The target is a DUF1330 domain-containing protein from Pseudomonadota.

Target sequence: MSEPYVVPEKEIFEQLMGMAKDHPVEMINLIKFNAQAKYEDGTVATGAEAYKTYSQNAAKFVEGVGGKVIWSGKPELTFIGPQDENWDLAFVVRYPNGQAFIDMVTNPEYIKVTKHRKAAVETSRLIRTKPAE

Starting nanobody, numbered sequentially along the chain: EVQLVESGGGLVQPGGSLTLSCAASGFTFSDEMMAWYRQAPGKKRELVAGIFWSGTAYYMDSVKGRFTISRDNAKNSVYLQMNSLRAEDTAVYYCATLFFEDGQLKIVWGQGTLVTVSS

Structure prediction before any mutation:
């Protein structure tokens, strides 16, 4: 396993902020949980429990910008890919436009709940797509 | 010890202009993203404009073409030029520094400066 991908790099965040915002975006999520959550304050929880906490607290912010989970699935097999790559959760969130996603991730109240995701996630992929017409 | 001090708020008529300034200290200003957020009565605090270390600027849709964010790294200052002001621009405006600490956004706020757009 190469370096964990939990949070965006500073430069990728800048790139996102400069991308086109006038079309819907669908964000592909692949999540692998830590066995034990890595809270900075020492709170004891599993990675799955911490991610559930994140998801519960984050739902209102996703919905608040018009976002919606449009697909979810339980990963069972990486048919093509690294043999040691195992995902715990896969889903897609559709946002009405790129502005909506930016508004959510820069919302100070949303930012407060991201500590739970950081604690929960061993590695992840979060990929911005333009929906096919 | 991060400090952000805003100035330039006030009462202005619709269609008017106002310049907000923010003096920053306590960090390497040129390395960090600076932003203006606003909070109108009964509303959540929202990002209005941001400016990266590269000089790249971001604007919320409702202010594009009317507001301009700029920075002066020699003076550790960020500015928001607000033109063609509307009643819905009435809010407390907050200067903010958005730090990436271990890849997580953390926000440090100024005290806020009130902008009132009233006919």
């Amino acid at each position: 396993m190469s370096e964990p991908y939990v949070v965006p790099e500073k430069e990728i965040f800048e790139q996102l902020m400069g991308m086109a915002k006038d079309h819907p975006v669908e964000m592909i999520n692949l999540i692998k949980f830590n066995a034990q959550a890595k809270y900075e304050d020492g709170t004891v929880a599993t990675g799955a429990e911490a991610y559930k906490t994140y998801s519960q607290n984050a739902a209102k912010f996703v919905e608040g910008v018009g976002g919606k989970v449009i697909w979810s699935g339980k990963p069972e097999l990486t048919f093509i890919g690294p043999q040691d790559e195992n995902w715990d959760l896969a889903f897609v969130v559709r946002y009405p436009n790129g502005q909506a996603f930016i508004d959510m991730v820069t919302n100070p109240e949303y930012i407060k709940v991201t500590k739970h995701r950081k604690a929960a996630v061993e590695t992840s992929r979060l990929i911005r797509t333009k929906p096919a017409e | 010890e991060v400090q952000l001090v805003e100035s330039g708020g006030g009462l202005v008529q619709p269609g008017g202009s106002l310049t907000l300034s923010c003096a920053a200290s306590g960090f390497t200003f040129s390395d960090e993203m600076m932003a203006w957020y606003r909070q109108a009565p009964g509303k959540k605090r929202e990002l209005v404009a941001g400016i990266f270390w590269s000089g790249t600027a971001y604007y919320m849709d409702s202010v594009k073409g009317r507001f301009t964010i700029s920075r002066d790294n020699a003076k550790n200052s960020v500015y928001l030029q607000m033109n063609s002001l509307r009643a819905e621009d009435t809010a407390v405006y907050y200067c903010a520094t958005l730090f990436f600490e271990d890849g997580q956004l953390k926000i440090v706020w100024g005290q806020g400066t009130l902008v009132t757009v009233s006919s």

All structures and outcomes here are computed predictions about the binding interface, not measurements.

The first variant changes the binder's Phe100 to Ile, in CDR3, and gives a predicted loss. Phe100 rests against the target's Lys10 and Phe13. Ile keeps both neighbors and also reaches Val7, so an extra contact need not mean a better fit. A flat ring may suit this surface better than a branched chain. The starting design remains the template, the best design so far on which each variant is built.

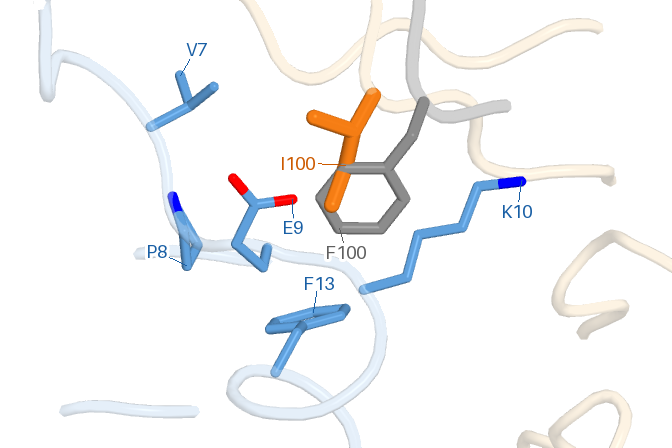
Phe100 to Ile, with the old side chain in gray, the new one in orange, and target residues including Val7, Lys10 and Phe13 in blue. In every panel, a dashed line is a polar contact in that particular model; the text follows the consensus of the predictions, so the two can differ.

Two CDR3 mutations together, Asp102 to Asn and Leu105 to Tyr, are predicted to be tolerated. Asn removes a negative charge near the target's Glu40 and makes a backbone hydrogen bond to its Lys118. Tyr keeps the leucine's contact with target Ile111 and adds a hydrogen bond to the backbone of target Val105, while binder Leu98 meets target Phe13. These additions bring no net benefit, and the template stays as it is.

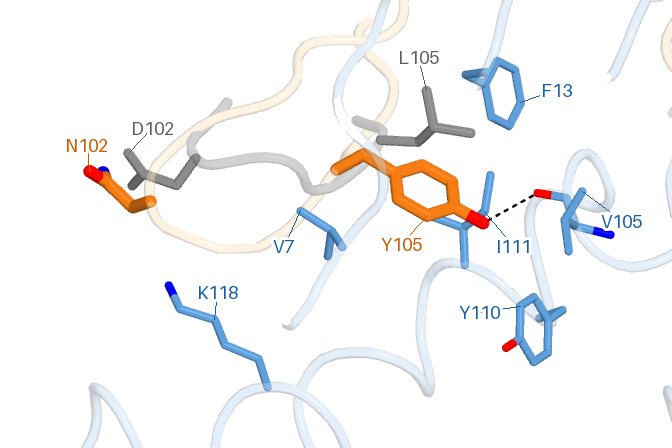
Asp102 to Asn and Leu105 to Tyr, with target residues including Val105, Ile111 and Lys118.

Pairing Phe52 to Trp in CDR2 with Ile107 to Leu in CDR3 produces a large predicted loss. In the template, Phe52 lies against the target's Phe13, Glu14 and Met17, and Ile107 against its Pro108 and Ile111. The variant cannot be placed reliably on the target, so its contacts are unknown. The larger ring may crowd a snug site, but either mutation could be responsible.

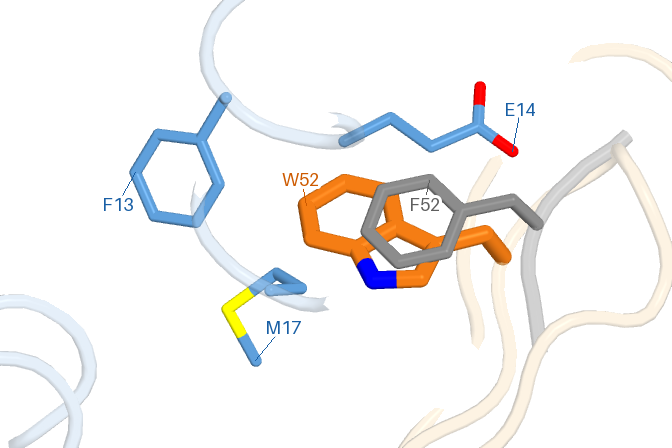
Phe52 to Trp, beside the target's Phe13, Glu14 and Met17.

Tyr58 to Asn in CDR2, combined with Leu105 to Asp in CDR3, is predicted to be severely damaging. Tyr58 spans the target's Met17, Lys21 and Ile102 and hydrogen bonds to its Gln99, while Leu105 covers target Ile111. Again no trustworthy complex emerges. Shrinking a broad aromatic contact and placing a charge on a hydrophobic patch are both plausible costs, which this pair cannot separate.

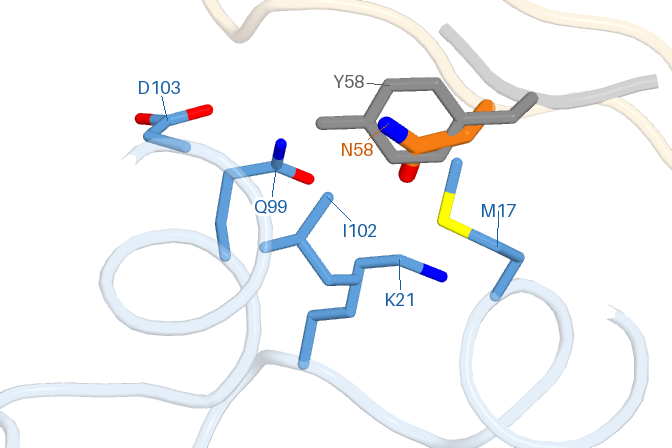
Tyr58 to Asn, with target residues including Met17, Lys21, Gln99 and Ile102.

Changing Glu101 to Ala in CDR3 gives a predicted gain. The glutamate only grazes the target's Lys118, and alanine has no lasting contact, so the contacts do not explain the result. Removing a charge with no firm partner might help the loop settle. This variant becomes the template.

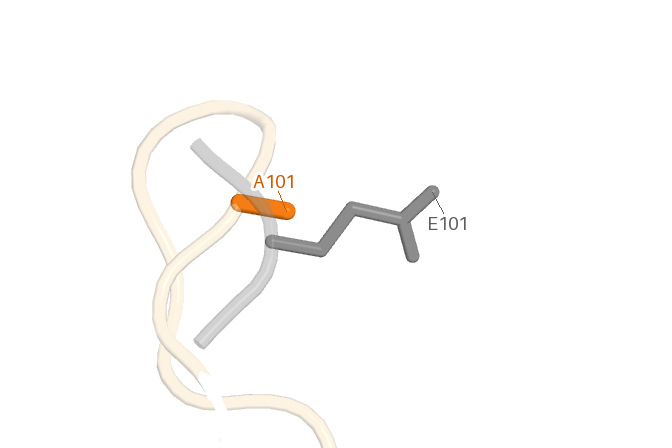
Glu101 to Ala, with no target residue near enough to be drawn.

Next door, Asp102 to Tyr is predicted to be damaging. In the new template, Asp102 makes a backbone hydrogen bond to the target's Lys118, whereas Tyr merely brushes that residue. Although both have the same backbone atoms, a bulky side chain can shift where those atoms sit, which may be what happens here. Asp102 stays.

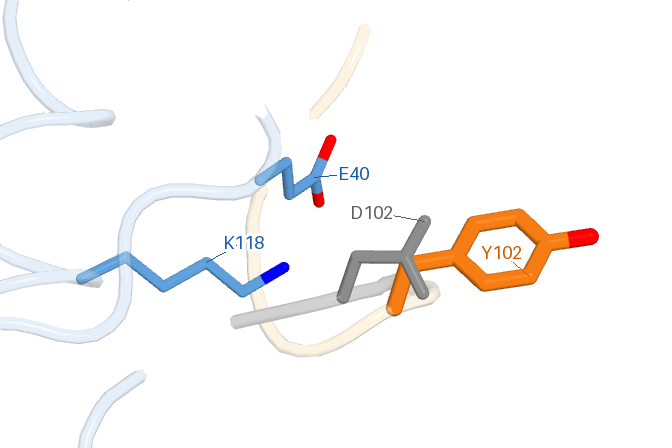
Asp102 to Tyr, with the target's Glu40 and Lys118.

Gly103 to Lys, also in CDR3, is predicted to be advantageous. Glycine has no side chain and makes only glancing contact with the target's Val6, Val7 and Lys118. Lysine packs against Val6 and Lys118, and binder Asp102 gains a salt bridge to that same target lysine. Two lysines side by side may look unfavorable, but each has a long hydrocarbon stem, which probably supplies the packing. Lys103 joins Ala101 in the template.

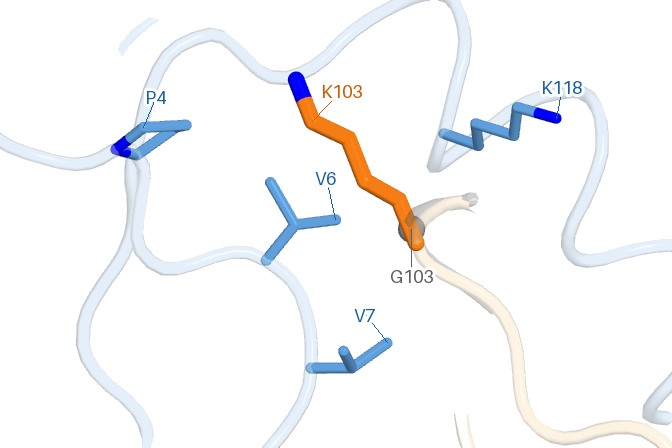
Gly103 to Lys, with the target's Pro4, Val6, Val7 and Lys118.

Mutating Asp102 to Trp brings a predicted loss. The backbone hydrogen bond and salt bridge to target Lys118 give way to a faint touch. The effect also spreads: binder Phe100 leaves the target's Val7 and Pro8, and binder Gln104 loses its hydrogen bond to target Thr114. The large ring appears to disturb how CDR3 sits as a whole.

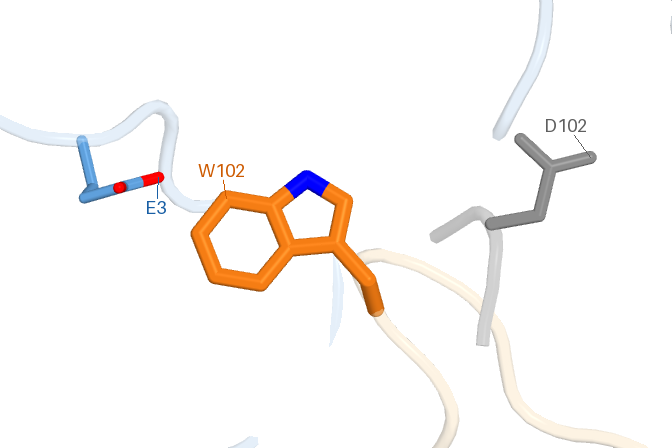
Asp102 to Trp, with the old binder laid onto the new pose and the target's Glu3 drawn.

With Lys103 to Trp, the predicted loss is large. Trp still lies against target Lys118 but trades target Val6 for Pro4. Binder Asp102 loses its salt bridge to Lys118, and one gained between binder Glu32 and target Lys10 does not compensate. The rigid double ring may be unable to fit where the flexible lysine does. The template keeps Lys103.

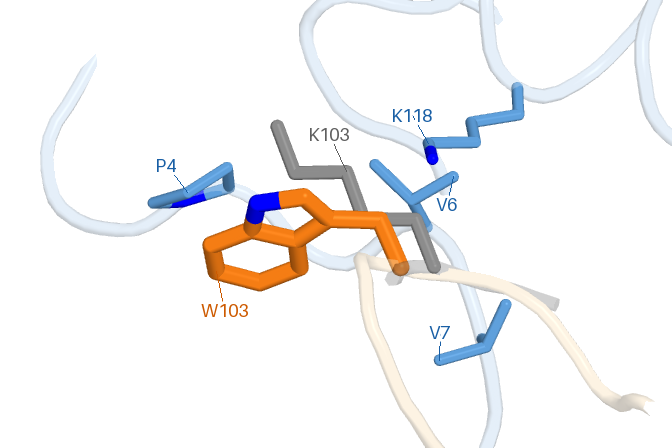
Lys103 to Trp, with the target's Pro4, Val6, Val7 and Lys118.

One step along CDR3, Gln104 to Tyr is predicted to be damaging. Both side chains lean on the target's Lys118, but only glutamine hydrogen bonds to its Thr114. Binder Phe100 also loses target Val7, and the Asp102 salt bridge disappears. Tyrosine can form hydrogen bonds too, but its hydroxyl presumably sits too far out to replace the amide.

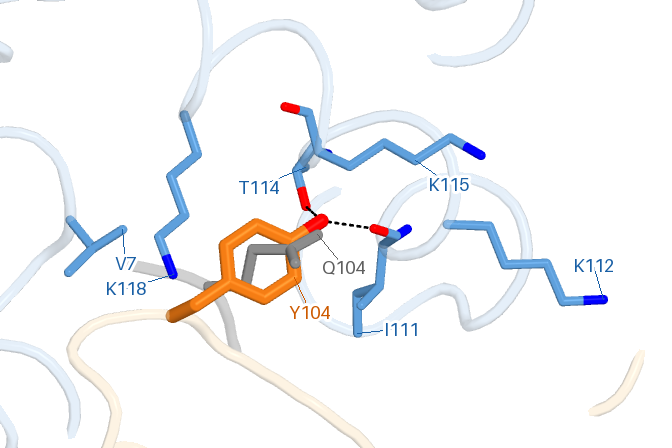
Gln104 to Tyr, with target residues including Val7, Thr114 and Lys118.

In CDR1, Asp31 to Gly makes no predicted difference. This position hydrogen bonds to the target's Lys10 through its backbone, and glycine preserves that bond. The acidic side chain therefore seems dispensable, though with nothing gained the template retains it.

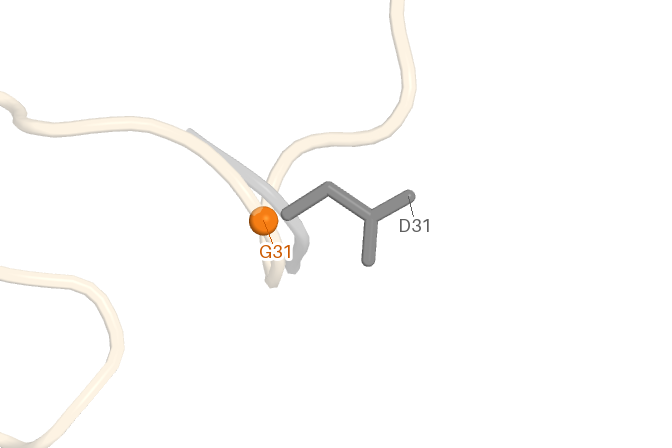
Asp31 to Gly, with no target residue close enough to appear.

Gln104 to Glu results in a predicted loss. Glutamate has nearly the same shape, stays against target Lys118 and even forms a salt bridge with it. However, it gives up the hydrogen bond to target Thr114 and brings negative charge near target Glu40, while binder Phe100 slips off the target's Val7 and Pro8. Both replacements for Gln104 lose the Thr114 bond and some Phe100 packing, suggesting that these matter more than an added charge pair.

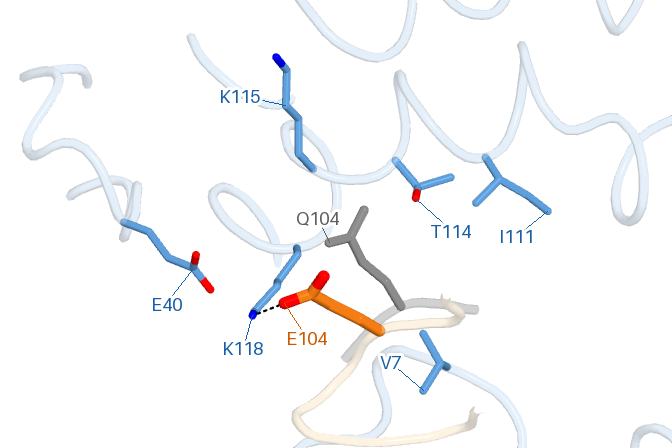
Gln104 to Glu, with target residues including Glu40, Thr114 and Lys118.

Met33 to Tyr, in CDR1, is predicted to be damaging. Either residue contacts the target's Phe13, and the differences appear farther away: binder Lys103 no longer packs against target Lys118, and binder Lys106 comes near that like charge. A stiff ring in place of pliable methionine may tilt the binder. Met33 is kept.

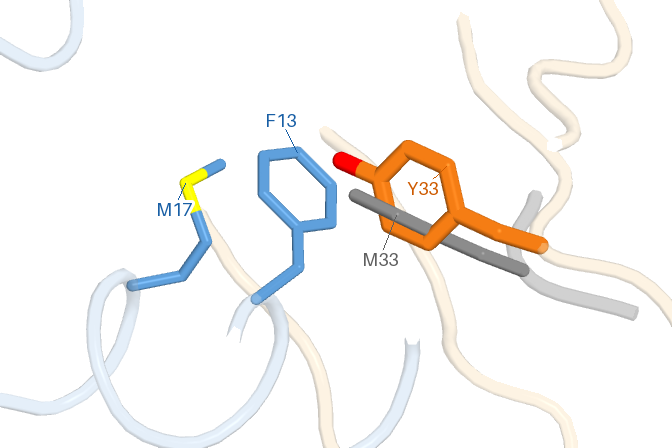
Met33 to Tyr, beside the target's Phe13 and Met17.

Changing Asp102 to Gly causes a large predicted loss. The backbone hydrogen bond to target Lys118 survives and the repulsion from target Glu40 is gone, but the salt bridge is lost, as is the contact of binder Phe100 with target Val7. Since Asn was tolerated in an earlier pair, charge may be only part of the story. Glycine could also leave the loop too flexible.

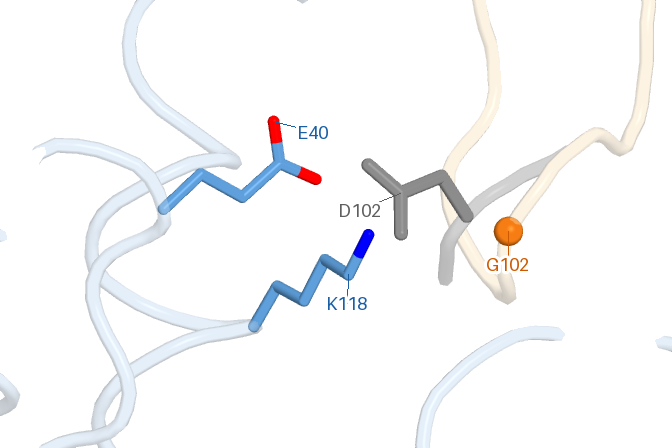
Asp102 to Gly, with the target's Glu40 and Lys118.

Two CDR1 mutations, Phe29 to Asp and Met34 to Thr, together yield a predicted gain. Neither position has a stable target contact before or after, so the effect is probably indirect, through the shape of the loop. Binder Met33 now reaches target Met17. Around target Lys10, binder Asp31 exchanges its backbone hydrogen bond for packing, while binder Trp53 and Phe100 lose contact. These shifts do not clearly account for the gain, and neither mutation can be credited alone. Both enter the template.

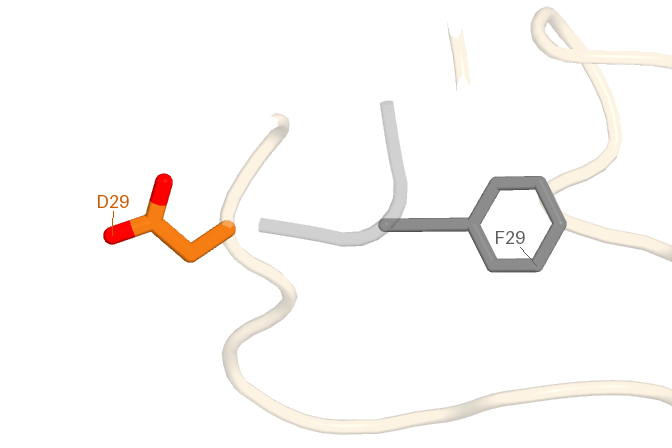
Phe29 to Asp, with the old binder laid onto the new pose and no target residue near enough to be drawn.

Asp102 to Lys is predicted to be strongly damaging. The backbone hydrogen bond to target Lys118 persists and the like-charge pairing with target Glu40 is relieved, but binder Lys103 stops packing against Lys118. A likely reason is that another positive charge is hard to accommodate beside these two lysines. The template is unchanged.

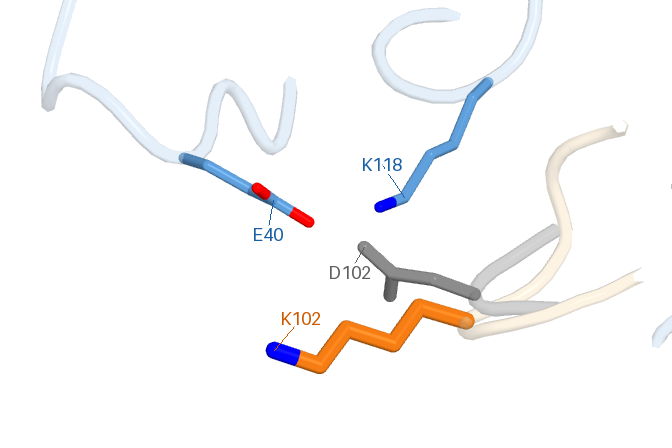
Asp102 to Lys, with the target's Glu40 and Lys118.

Phe100 to Tyr is predicted to be tolerated. Both rings cover the target's Val7, Pro8 and Phe13, which, set beside the loss with Ile, supports a preference for an aromatic residue. Elsewhere, binder Tyr59 gains a backbone hydrogen bond and Asp61 a salt bridge to target Lys21, and binder Leu98 meets target Phe13, without net benefit. Phe100 stays.

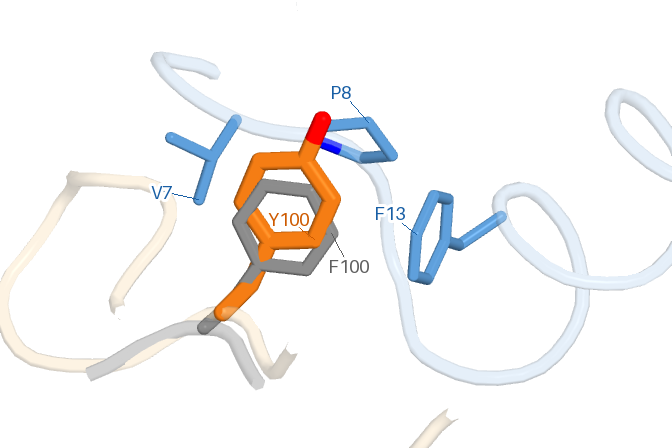
Phe100 to Tyr, with the target's Val7, Pro8 and Phe13.

Lys103 to Phe leaves the prediction essentially unchanged. Phe holds on to the target's Val6 and Lys118 and adds its Pro4. The same two bonds to target Lys21 appear, while binder Tyr58 loses its packing against target Gln99. Position 103 thus seems not to need a charge: what Lys and Phe share, and Gly and Trp lack, is firm contact with Val6. The template keeps its lysine.

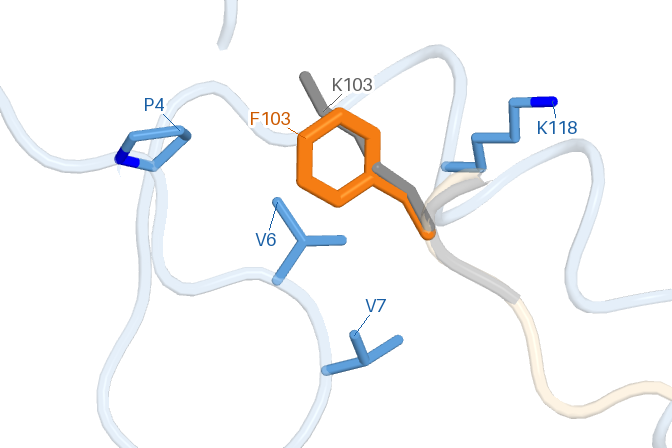
Lys103 to Phe, with the target's Pro4, Val6, Val7 and Lys118.

The best design overall carries Phe29 to Asp, Met34 to Thr, Glu101 to Ala and Gly103 to Lys. It represents a large predicted gain over the start, and its interface is modelled with confidence.

Final sequence: EVQLVESGGGLVQPGGSLTLSCAASGFTDSDEMTAWYRQAPGKKRELVAGIFWSGTAYYMDSVKGRFTISRDNAKNSVYLQMNSLRAEDTAVYYCATLFFADKQLKIVWGQGTLVTVSS

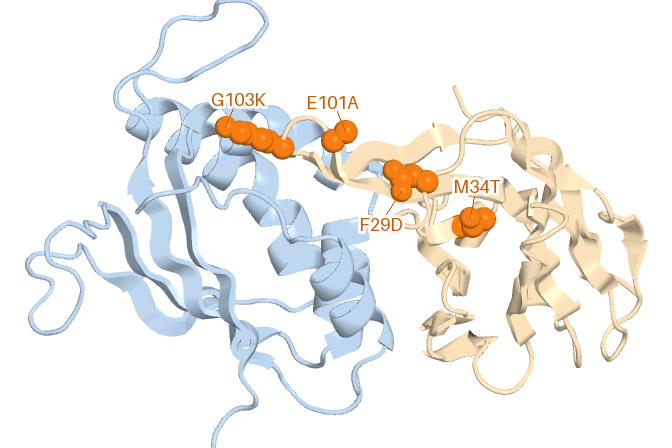
The whole final complex, with the target in pale blue, the binder in pale orange and the side chains that differ from the start as orange spheres.

Against this target, the predictions favor a binder that covers exposed helical surfaces with hydrophobic side chains of the proper size. The binder's Met33, Phe52 and Tyr58 cover the region around target Phe13 and Met17, and Phe or Tyr at binder position 100 extends that cover to target Val7 and Pro8. The binder's Tyr37, Leu47, Leu105, Ile107 and Trp109 meet a second patch, formed by target Thr106, Pro108 and Ile111. Hydrogen bonds run from binder Ser54 and Thr56 to target Glu14, and from binder Tyr58 to target Gln99. Many of these positions are never varied alone, so their importance is inferred from the modelled structure.

Near the target's Lys118, the predictions favor a small polar residue such as Asp at binder position 102, a side chain at 103 that packs against both target Val6 and Lys118, and Gln at 104 to bond with target Thr114. Away from direct contact, they favor Ala over Glu at binder position 101, and Asp29 together with Thr34. They disfavor bulky rings, glycine or lysine at 102, Trp at 103, Tyr or Glu at 104, Ile at 100 and Tyr at 33, as well as Trp52 paired with Leu107 and Asn58 paired with Asp105.